# Editing an antibody Fv against MitTx-beta

The target is the basic phospholipase A2 homolog MitTx-beta from Micrurus tener tener.

Target sequence: NLNQFRLMIKCTNDRVWADFVDYGCYCVARDSNTPVDDLDRCCQAQKQCYDEAVKVHGCKPLVMFYSFECRYLASDLDCSGNNTKCRNFVCNCDRTATLCILTATYNRNNHKIDPSRCQ

Starting Fv, numbered sequentially along each chain: VH: EVQLVQSGAEVKKPGSSVKVSCKASGYTFTRSYSSWVRQAPGQGLEWMGEISLYRGRTYYAQKFQGRVTITADESTSTAYMELSSLRSEDTAVYYCARFFRLKGDETHYWGQGTLVTVSS VL: NFMLTQPHSVSESPGKTVTISCTRSSGSIRLYLKQWYQQRPGSAPTTVIYRGKIRPSGVPDRFSGSIDSSSNSASLTISGLKTEDEADYYCQSVDISLKGPVFGGGTKLTVL

Backbone model:
């Protein structure tokens, strides 16, 4: 769930979790029509990954628990310890989003934007 | 309080192997990686690889692939690094390190180092 | 593949300020700089800055980290220099493609 995702962000990113909450139109775990920048596109892809988890695998990404390990020196995450398909799938949704966010530019003007900008 | 205690210094001949141990004392095992870094005399730090203390999954630097084996024994909170086919340029201090989060803070522990001397 | 370049040595008097640079040859230092380590003679390294700019508990506030994106370099700045700061200092970044840490060559700080 989002607590594990928050810990992934803390492992790999120098920004606090609050900076990502209500970022753009998709961050975190929100549904919308148009991402505002590359960081928001990372969150859009995460939402699409969650939708696949729900529709194809019957998972519950927002309530289920998974485990991961933080490779602090490598700024990488290890999902291989998950022993169910749902845990592994959702862990990898969050891992992919976290690594995407790591490489994206953070724009302060896209934090807590007017909802009308999301159509 | 966590301390990492490494095995003692070793003198080895070229072509042999060395196995260095790294035991955690104090606070118990957590989800973390045991990383290995070496330092040749007068030189900088060089990452060799790491092992998950939870899963046993290993990652090795390309330079050491095929010569290094990193293992762990969860029951004793001990990690091991074995380097084979030793050469004189493997003379170095070998460090273990563990990085993990405790109460929302990142925690970084290093062992005291193990000098391995490779000479004929 | 990339290199992290540090000056081999720097020196400065007690009470003054010193800056140690770390330049990444390719890929963004701002995105990938992770840590600065201090290693006193005969001792294991310790972290003085992580995530490019955060001090661990117990590290004096006279240690600070900064990034200059235009030169693709990071800096460790030590103000109010003390003789106990005499040490080797290493920056560390990550190779995303090899999924592993990369250390700079180290800088010997002498406090005269």
């Amino acid at each position: 769930n989002l607590n594990q995702f928050r810990l992934m962000i803390k492992c790999t990113n120098d920004r606090v979790w609050a900076d990502f909450v209500d970022y753009g139109c998709y961050c975190v775990a929100r549904d919308s029509n148009t991402p505002v920048d590359d960081l928001d596109r990372c969150c859009q892809a995460q939402k699409q990954c969650y939708d696949e988890a729900v529709k194809v695998h019957g998972c519950k990404p927002l309530v289920m628990f998974y485990s991961f390990e933080c490779r602090y020196l490598a700024s990488d995450l290890d999902c291989s310890g998950n022993n169910t398909k749902c845990r592994n799938f959702v862990c990898n949704c969050d891992r992919t989003a976290t690594l995407c966010i790591l490489t994206a530019t953070y724009n302060r003007n896209n934090h807590k934007i007017d909802p009308s900008r999301c159509q | 309080e966590v301390q990492l205690v490494q095995s003692g210094a070793e003198v080895k001949k070229p072509g042999s192997s060395v196995k260095v141990s790294c035991k955690a004392s104090g606070y118990t095992f957590t989800r973390s990686y045991s990383s290995w870094v070496r330092q040749a005399p007068g030189q900088g730090l060089e990452w060799m690889g790491e092992i998950s203390l939870y899963r046993g999954r290993t990652y090795y630097a390309q330079k050491f692939q095929g010569r290094v084996t990193i293992t762990a024994d969860e029951s004793t909170s001990t990690a091991y690094m074995e380097l084979s086919s030793l050469r004189s340029e493997d003379t170095a201090v070998y460090y273990c390190a563990r990085f993990f989060r405790l109460k929302g803070d990142e925690t970084h522990y290093w062992g005291q180092g193990t000098l391995v001397t490779v000479s004929s | 593949n990339f290199m992290l370049t540090q000056p081999h040595s720097v020196s400065e008097s007690p009470g003054k300020t010193v800056t140690i640079s770390c330049t990444r040859s390719s890929g963004s230092i701002r995105l990938y700089l992770k840590q600065w380590y201090q290693q006193r003679p005969g001792s294991a390294p310790t972290t003085v800055i992580y995530r490019g700019k955060i001090r661990p508990s117990g590290v004096p506030d006279r240690f600070s980290g900064s990034i200059d994106s235009s030169s693709n370099s990071a800096s460790l700045t030590i103000s109010g220099l003390k003789t106990e700061d005499e040490a080797d200092y290493y920056c560390q970044s990550v190779d995303i493609s090899l999924k592993g840490p990369v250390f700079g060559g180290g800088t010997k700080l002498t406090v005269l």

Every structure and change in binding described here is a computational prediction, not a measurement.

## VL CDR-L1 and CDR-L2

What happens when VL L31R in CDR-L1 is paired with VL I54K in CDR-L2?

Predicted binding is much stronger, and this variant becomes the incumbent, the design on which further edits are made. VL Leu31 rests against target Thr103. The longer arginine, rich in hydrogen-bond donors, bonds to target Asn13 and the backbone of Ile101, Leu102 and Ala104. These last residues lie at a helix end, where exposed carbonyls should suit a positive side chain. VL position 54 makes no lasting contact before or after, so Arg31 is the likelier cause, although the edits are not tested separately.

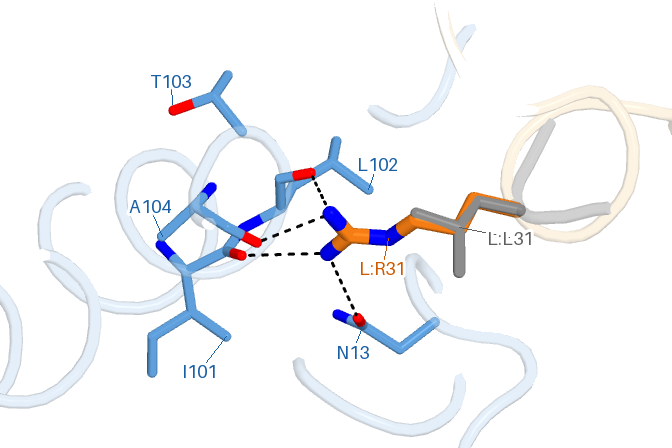
VL L31R near target Asn13 and Ile101 to Ala104, with the old binder laid onto the new pose, the old side chain gray, the new one orange and target residues blue. The close-ups each come from a single predicted structure, whose polar contacts are dashed; the discussion ignores those that don't recur across predictions.

## VH CDR-H2 and VL CDR-L3

How does VH R55S in CDR-H2 compare with the incumbent?

It is predicted to be neutral and is not kept. VH Arg55 forms a salt bridge with target Glu69 and lies against Ser80 and Gly81. Serine instead hydrogen-bonds to target Asp78, which loses its links to VH Arg57 and Tyr59. One set of polar contacts seems to replace another of similar value.

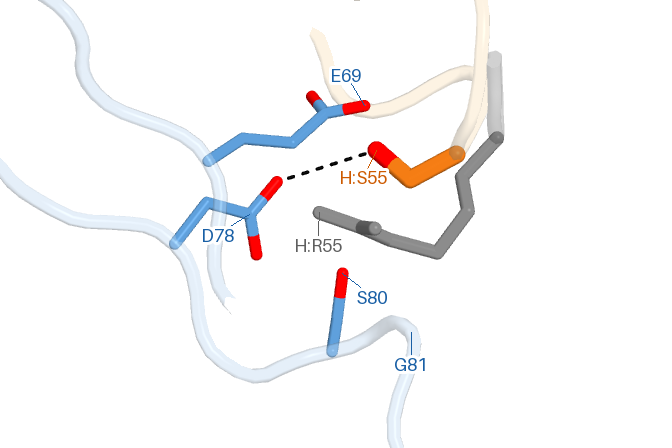
VH R55S with target Glu69, Asp78, Ser80 and Gly81.

What does VL K99F do in CDR-L3?

Predicted binding is about the same, so the lysine stays. Both residues touch target Asp76 and hydrogen-bond to target Arg71 through their own backbone, a bond that needs no particular side chain. Phenylalanine adds contact with target Ser75 and Leu99, but VH Tyr33 loses its hold on target Glu69 and Arg71, which may cancel the gain.

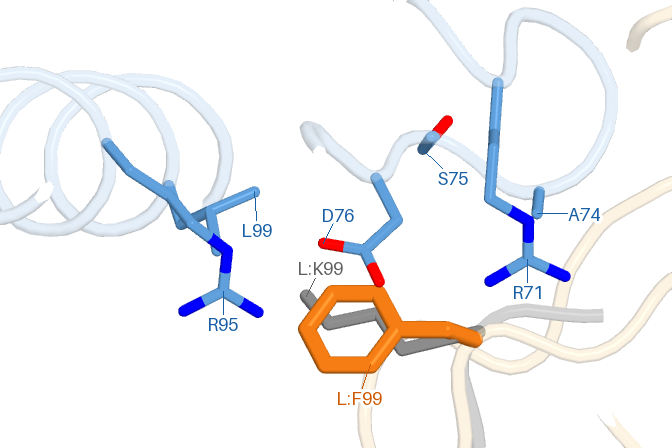
VL K99F with target Arg71, Ser75, Asp76 and Leu99.

## VL CDR-L1 and CDR-L3 with the VH loops

How does the Fv fare with VL Y32N in CDR-L1 and VL I96S in CDR-L3?

It is predicted to bind far worse, and the incumbent stands. VL Tyr32 and Ile96 both pack against target Leu102, with the tyrosine also bonding to its backbone. In the variant the pose shifts: VL Asn32 meets target Thr12, Asn13 and Asp14, while VL Ser96 has no stable partner. Small polar side chains probably cover the leucine poorly, though the cost cannot be divided between the edits.

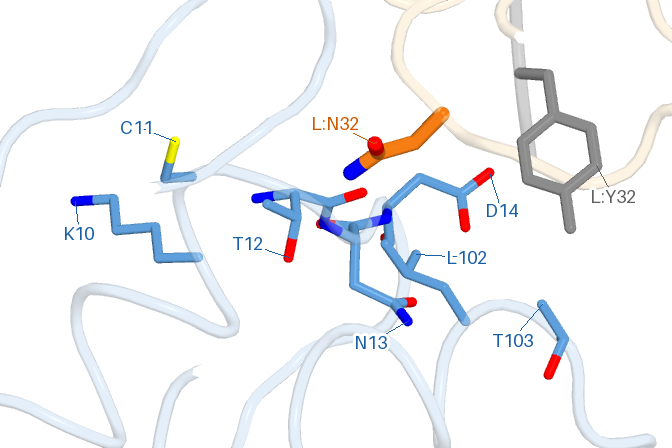
VL Y32N with target Thr12, Asn13, Asp14 and Leu102.

What follows from combining VH R55S with VL K34V in CDR-L1?

Predicted binding is much weaker, and the pair is dropped. In the incumbent, VL Lys34 lies along target Tyr72 and Leu73 and hydrogen-bonds to the Tyr72 backbone and to Ser75. A valine side chain cannot make those bonds. The variant has no reliable pose to inspect, but since VH R55S alone is neutral, suspicion falls on the valine.

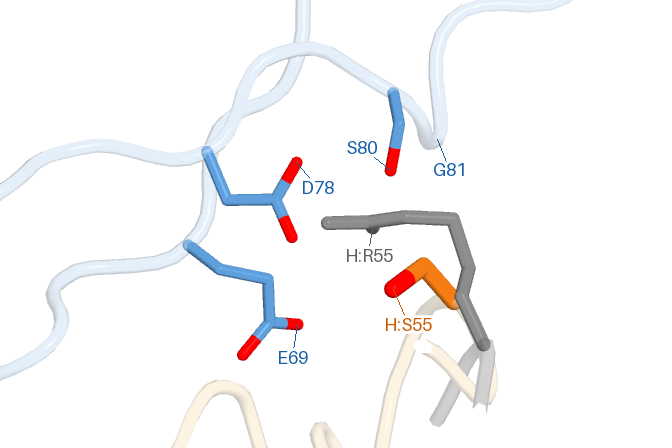
VH R55S, one edit of this pair, with target Glu69, Asp78, Ser80 and Gly81.

What is the effect of VH Y59D in CDR-H2 together with VH R101T in CDR-H3?

The pair is predicted to be strongly deleterious and is not kept. VH Tyr59 leans on target Arg71 and hydrogen-bonds to Asp78, so aspartate would remove a ring and put negative charge near an acid. VH Arg101 sits close to the like-charged target Lys10, but any relief from removing it does not rescue the variant. With no dependable pose, the role of each edit stays uncertain.

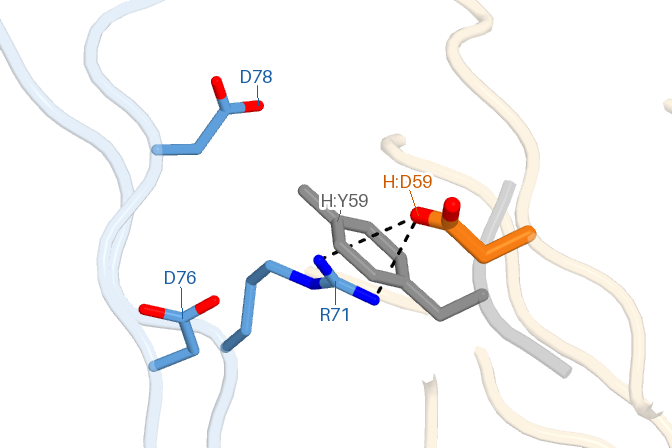
VH Y59D with target Arg71, Asp76 and Asp78.

Where does VL K34I lead when joined by VL G100V in CDR-L3?

This variant is predicted to bind worse, leaving the incumbent in place. Isoleucine retains none of the lysine's steady contacts with target Tyr72, Leu73 and Ser75. The pose moves, and VH Arg57 loses its salt bridge to target Asp78. VL position 100 only grazes target Ala74 as either glycine or valine, so the missing lysine is the more plausible cause.

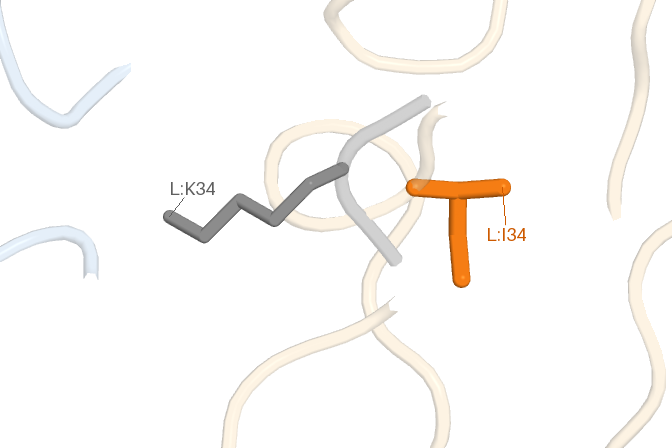
VL K34I, with the old binder laid onto the new pose and no target residue near enough to draw.

What comes of VH Y59E with VL K34M?

Predicted binding is far weaker, and neither edit is carried forward. Methionine approaches lysine in length but lacks the amino group that bonds to target Tyr72 and Ser75. Glutamate, like aspartate before it, would bring an acid near target Asp78. Either could be harmful, and the complex is modelled too uncertainly to tell them apart.

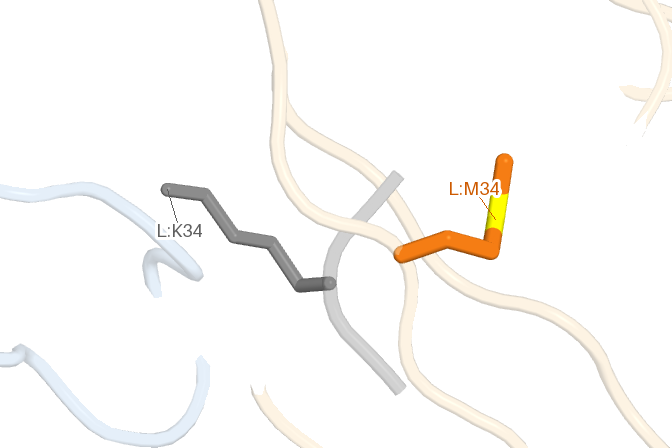
VL K34M, with the old binder overlaid on the new pose and no target residue within drawing range.

What does VL K34V do alone?

It is predicted to be strongly deleterious, so Lys34 remains. No trustworthy pose emerges, and this edit is sufficient to explain the earlier result with VH R55S. Taken with the isoleucine and methionine variants, it suggests that the target stretch from Tyr72 to Ser75 needs both reach and a hydrogen-bond donor here.

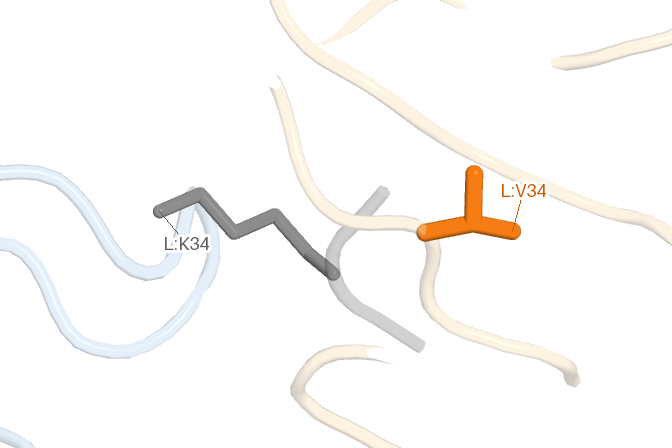
VL K34V, with the old binder superimposed on the new pose and no target residue close enough to show.

And what does VL G100V do alone?

The variant is predicted to bind better and becomes the incumbent. Valine still only brushes target Ala74, so its own contacts do not explain the gain. Next door, however, VL Pro101 now packs against target Leu73. Replacing a flexible glycine may steady the loop. The result also points to VL K34I as the liability in the earlier pairing.

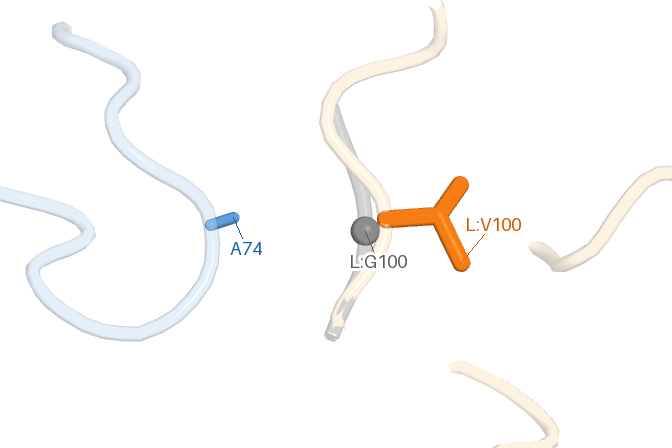
VL G100V beside target Ala74.

How do VH R55S and VL K34V fare with VL Val100 in place?

Predicted binding is again much weaker, and the incumbent is unchanged. VH Ser55 hydrogen-bonds to target Glu69, replacing the arginine's bonds to target Ser67 and Asp78, but VL Val34 makes no persistent contact. The pose shifts, and VL Arg31 loses its bonds to the backbone of target Ile101, Leu102 and Ala104. Removing the lysine appears to unsettle other parts of CDR-L1 too.

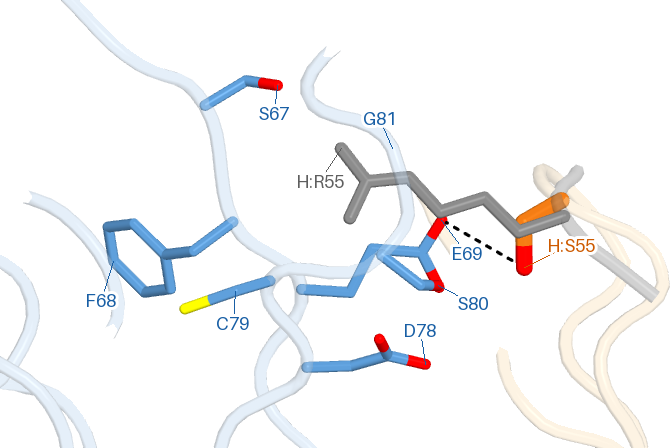
VH R55S with target Ser67, Glu69, Asp78 and Gly81.

## Around target Glu69, Leu73 and Leu102

What results from VH S52H in CDR-H2 plus VH H108Y in CDR-H3?

Predicted binding is slightly stronger, and both edits enter the incumbent. VH His52 packs against target Glu69, where serine made a hydrogen bond. VH Tyr108 touches target Leu73 as histidine did, and its larger ring may suit the leucine better. Target Asp78 meanwhile switches its hydrogen bond from VH Tyr59 to VH Tyr33. The small gain cannot be assigned to either edit.

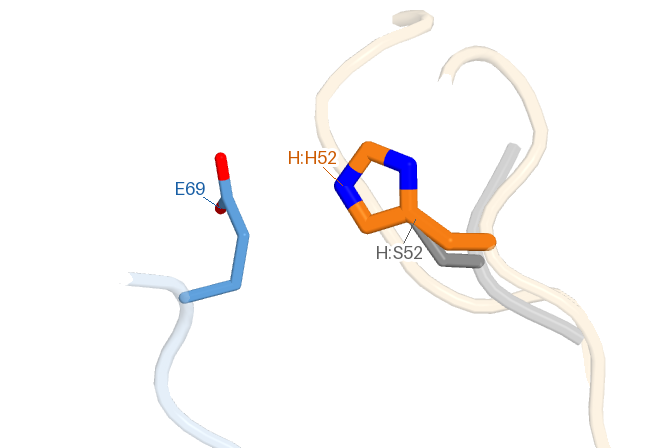
VH S52H beside target Glu69.

What if VH H52S and VL R31L restore the starting residues at those positions?

The variant is predicted to bind worse and is set aside. VH Ser52 recovers its hydrogen bond to target Glu69. VL Leu31, however, only skims target Asp14 and Leu102 and cannot replace the arginine's bonds to the helix end. This fits a useful role for VL Arg31, though again it changes alongside another residue.

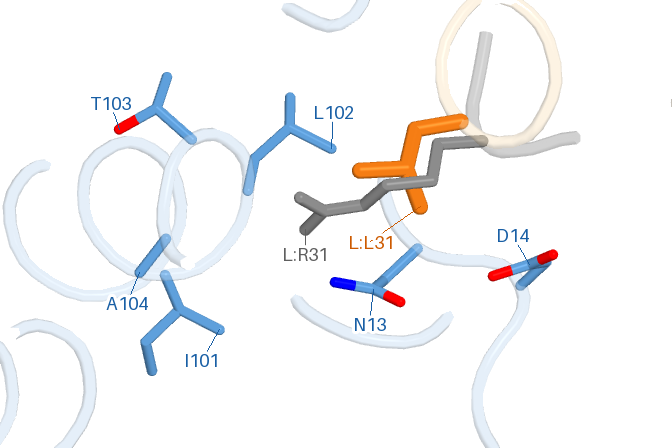
VL R31L with target Asp14 and Ile101 to Ala104.

How does the interface respond to VL P101W in CDR-L3?

The edit is predicted to be strongly deleterious and is not adopted. VL Pro101 sits against target Leu73 and Ala74, whereas the tryptophan variant cannot be placed with confidence. The bulky ring may not fit, or the loop may depend on proline's rigid backbone.

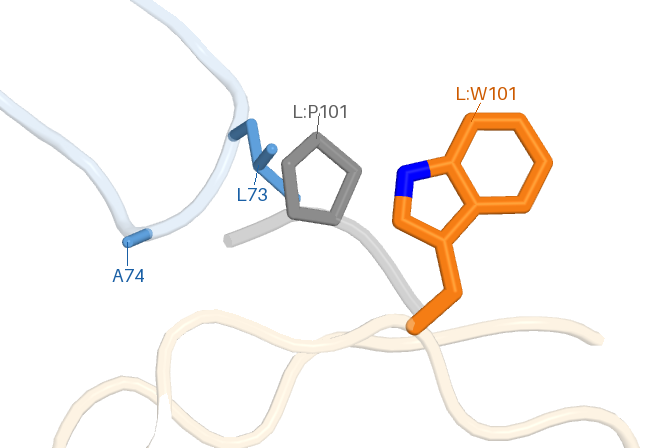
VL P101W with target Leu73 and Ala74.

## The whole interface

The best design carries VL L31R, I54K and G100V with VH S52H and H108Y. It is predicted to bind far better than the starting Fv, and its interface is modelled with confidence.

Final sequence: VH: EVQLVQSGAEVKKPGSSVKVSCKASGYTFTRSYSSWVRQAPGQGLEWMGEIHLYRGRTYYAQKFQGRVTITADESTSTAYMELSSLRSEDTAVYYCARFFRLKGDETYYWGQGTLVTVSS VL: NFMLTQPHSVSESPGKTVTISCTRSSGSIRRYLKQWYQQRPGSAPTTVIYRGKKRPSGVPDRFSGSIDSSSNSASLTISGLKTEDEADYYCQSVDISLKVPVFGGGTKLTVL

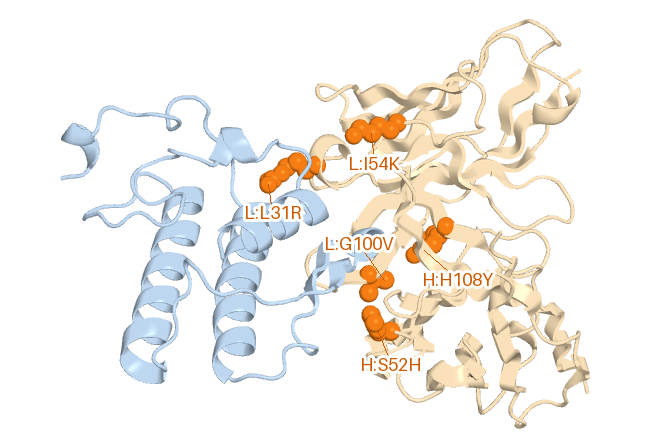
The final complex, with the target pale blue, the binder pale orange and side chains that differ from the start as orange spheres.

Along target Tyr72 to Ser75, the predictions favor a long hydrogen-bond donor, VL Lys34, and a compact VL Pro101 preceded by valine rather than glycine. The rings of VH Phe99 and Tyr108 complete the packing there. At the helix end around target Leu102, they favor VL Arg31 to bond with the backbone, and VL Tyr32 and Ile96 to cover the leucine.

On the target strands, the favored design matches charges, VH Glu50 with target Arg71 and VH Arg57 with target Asp78, with packing from VH Tyr33, His52 and Tyr59. There is some freedom at VH position 55, which tolerates serine, and VL position 99, which tolerates phenylalanine.

The predictions argue most directly against valine at VL 34 and tryptophan at VL 101. From paired edits only, they also disfavor other nonpolar residues at VL 34, acids at VH 59, and small polar residues at VL 32 and 96.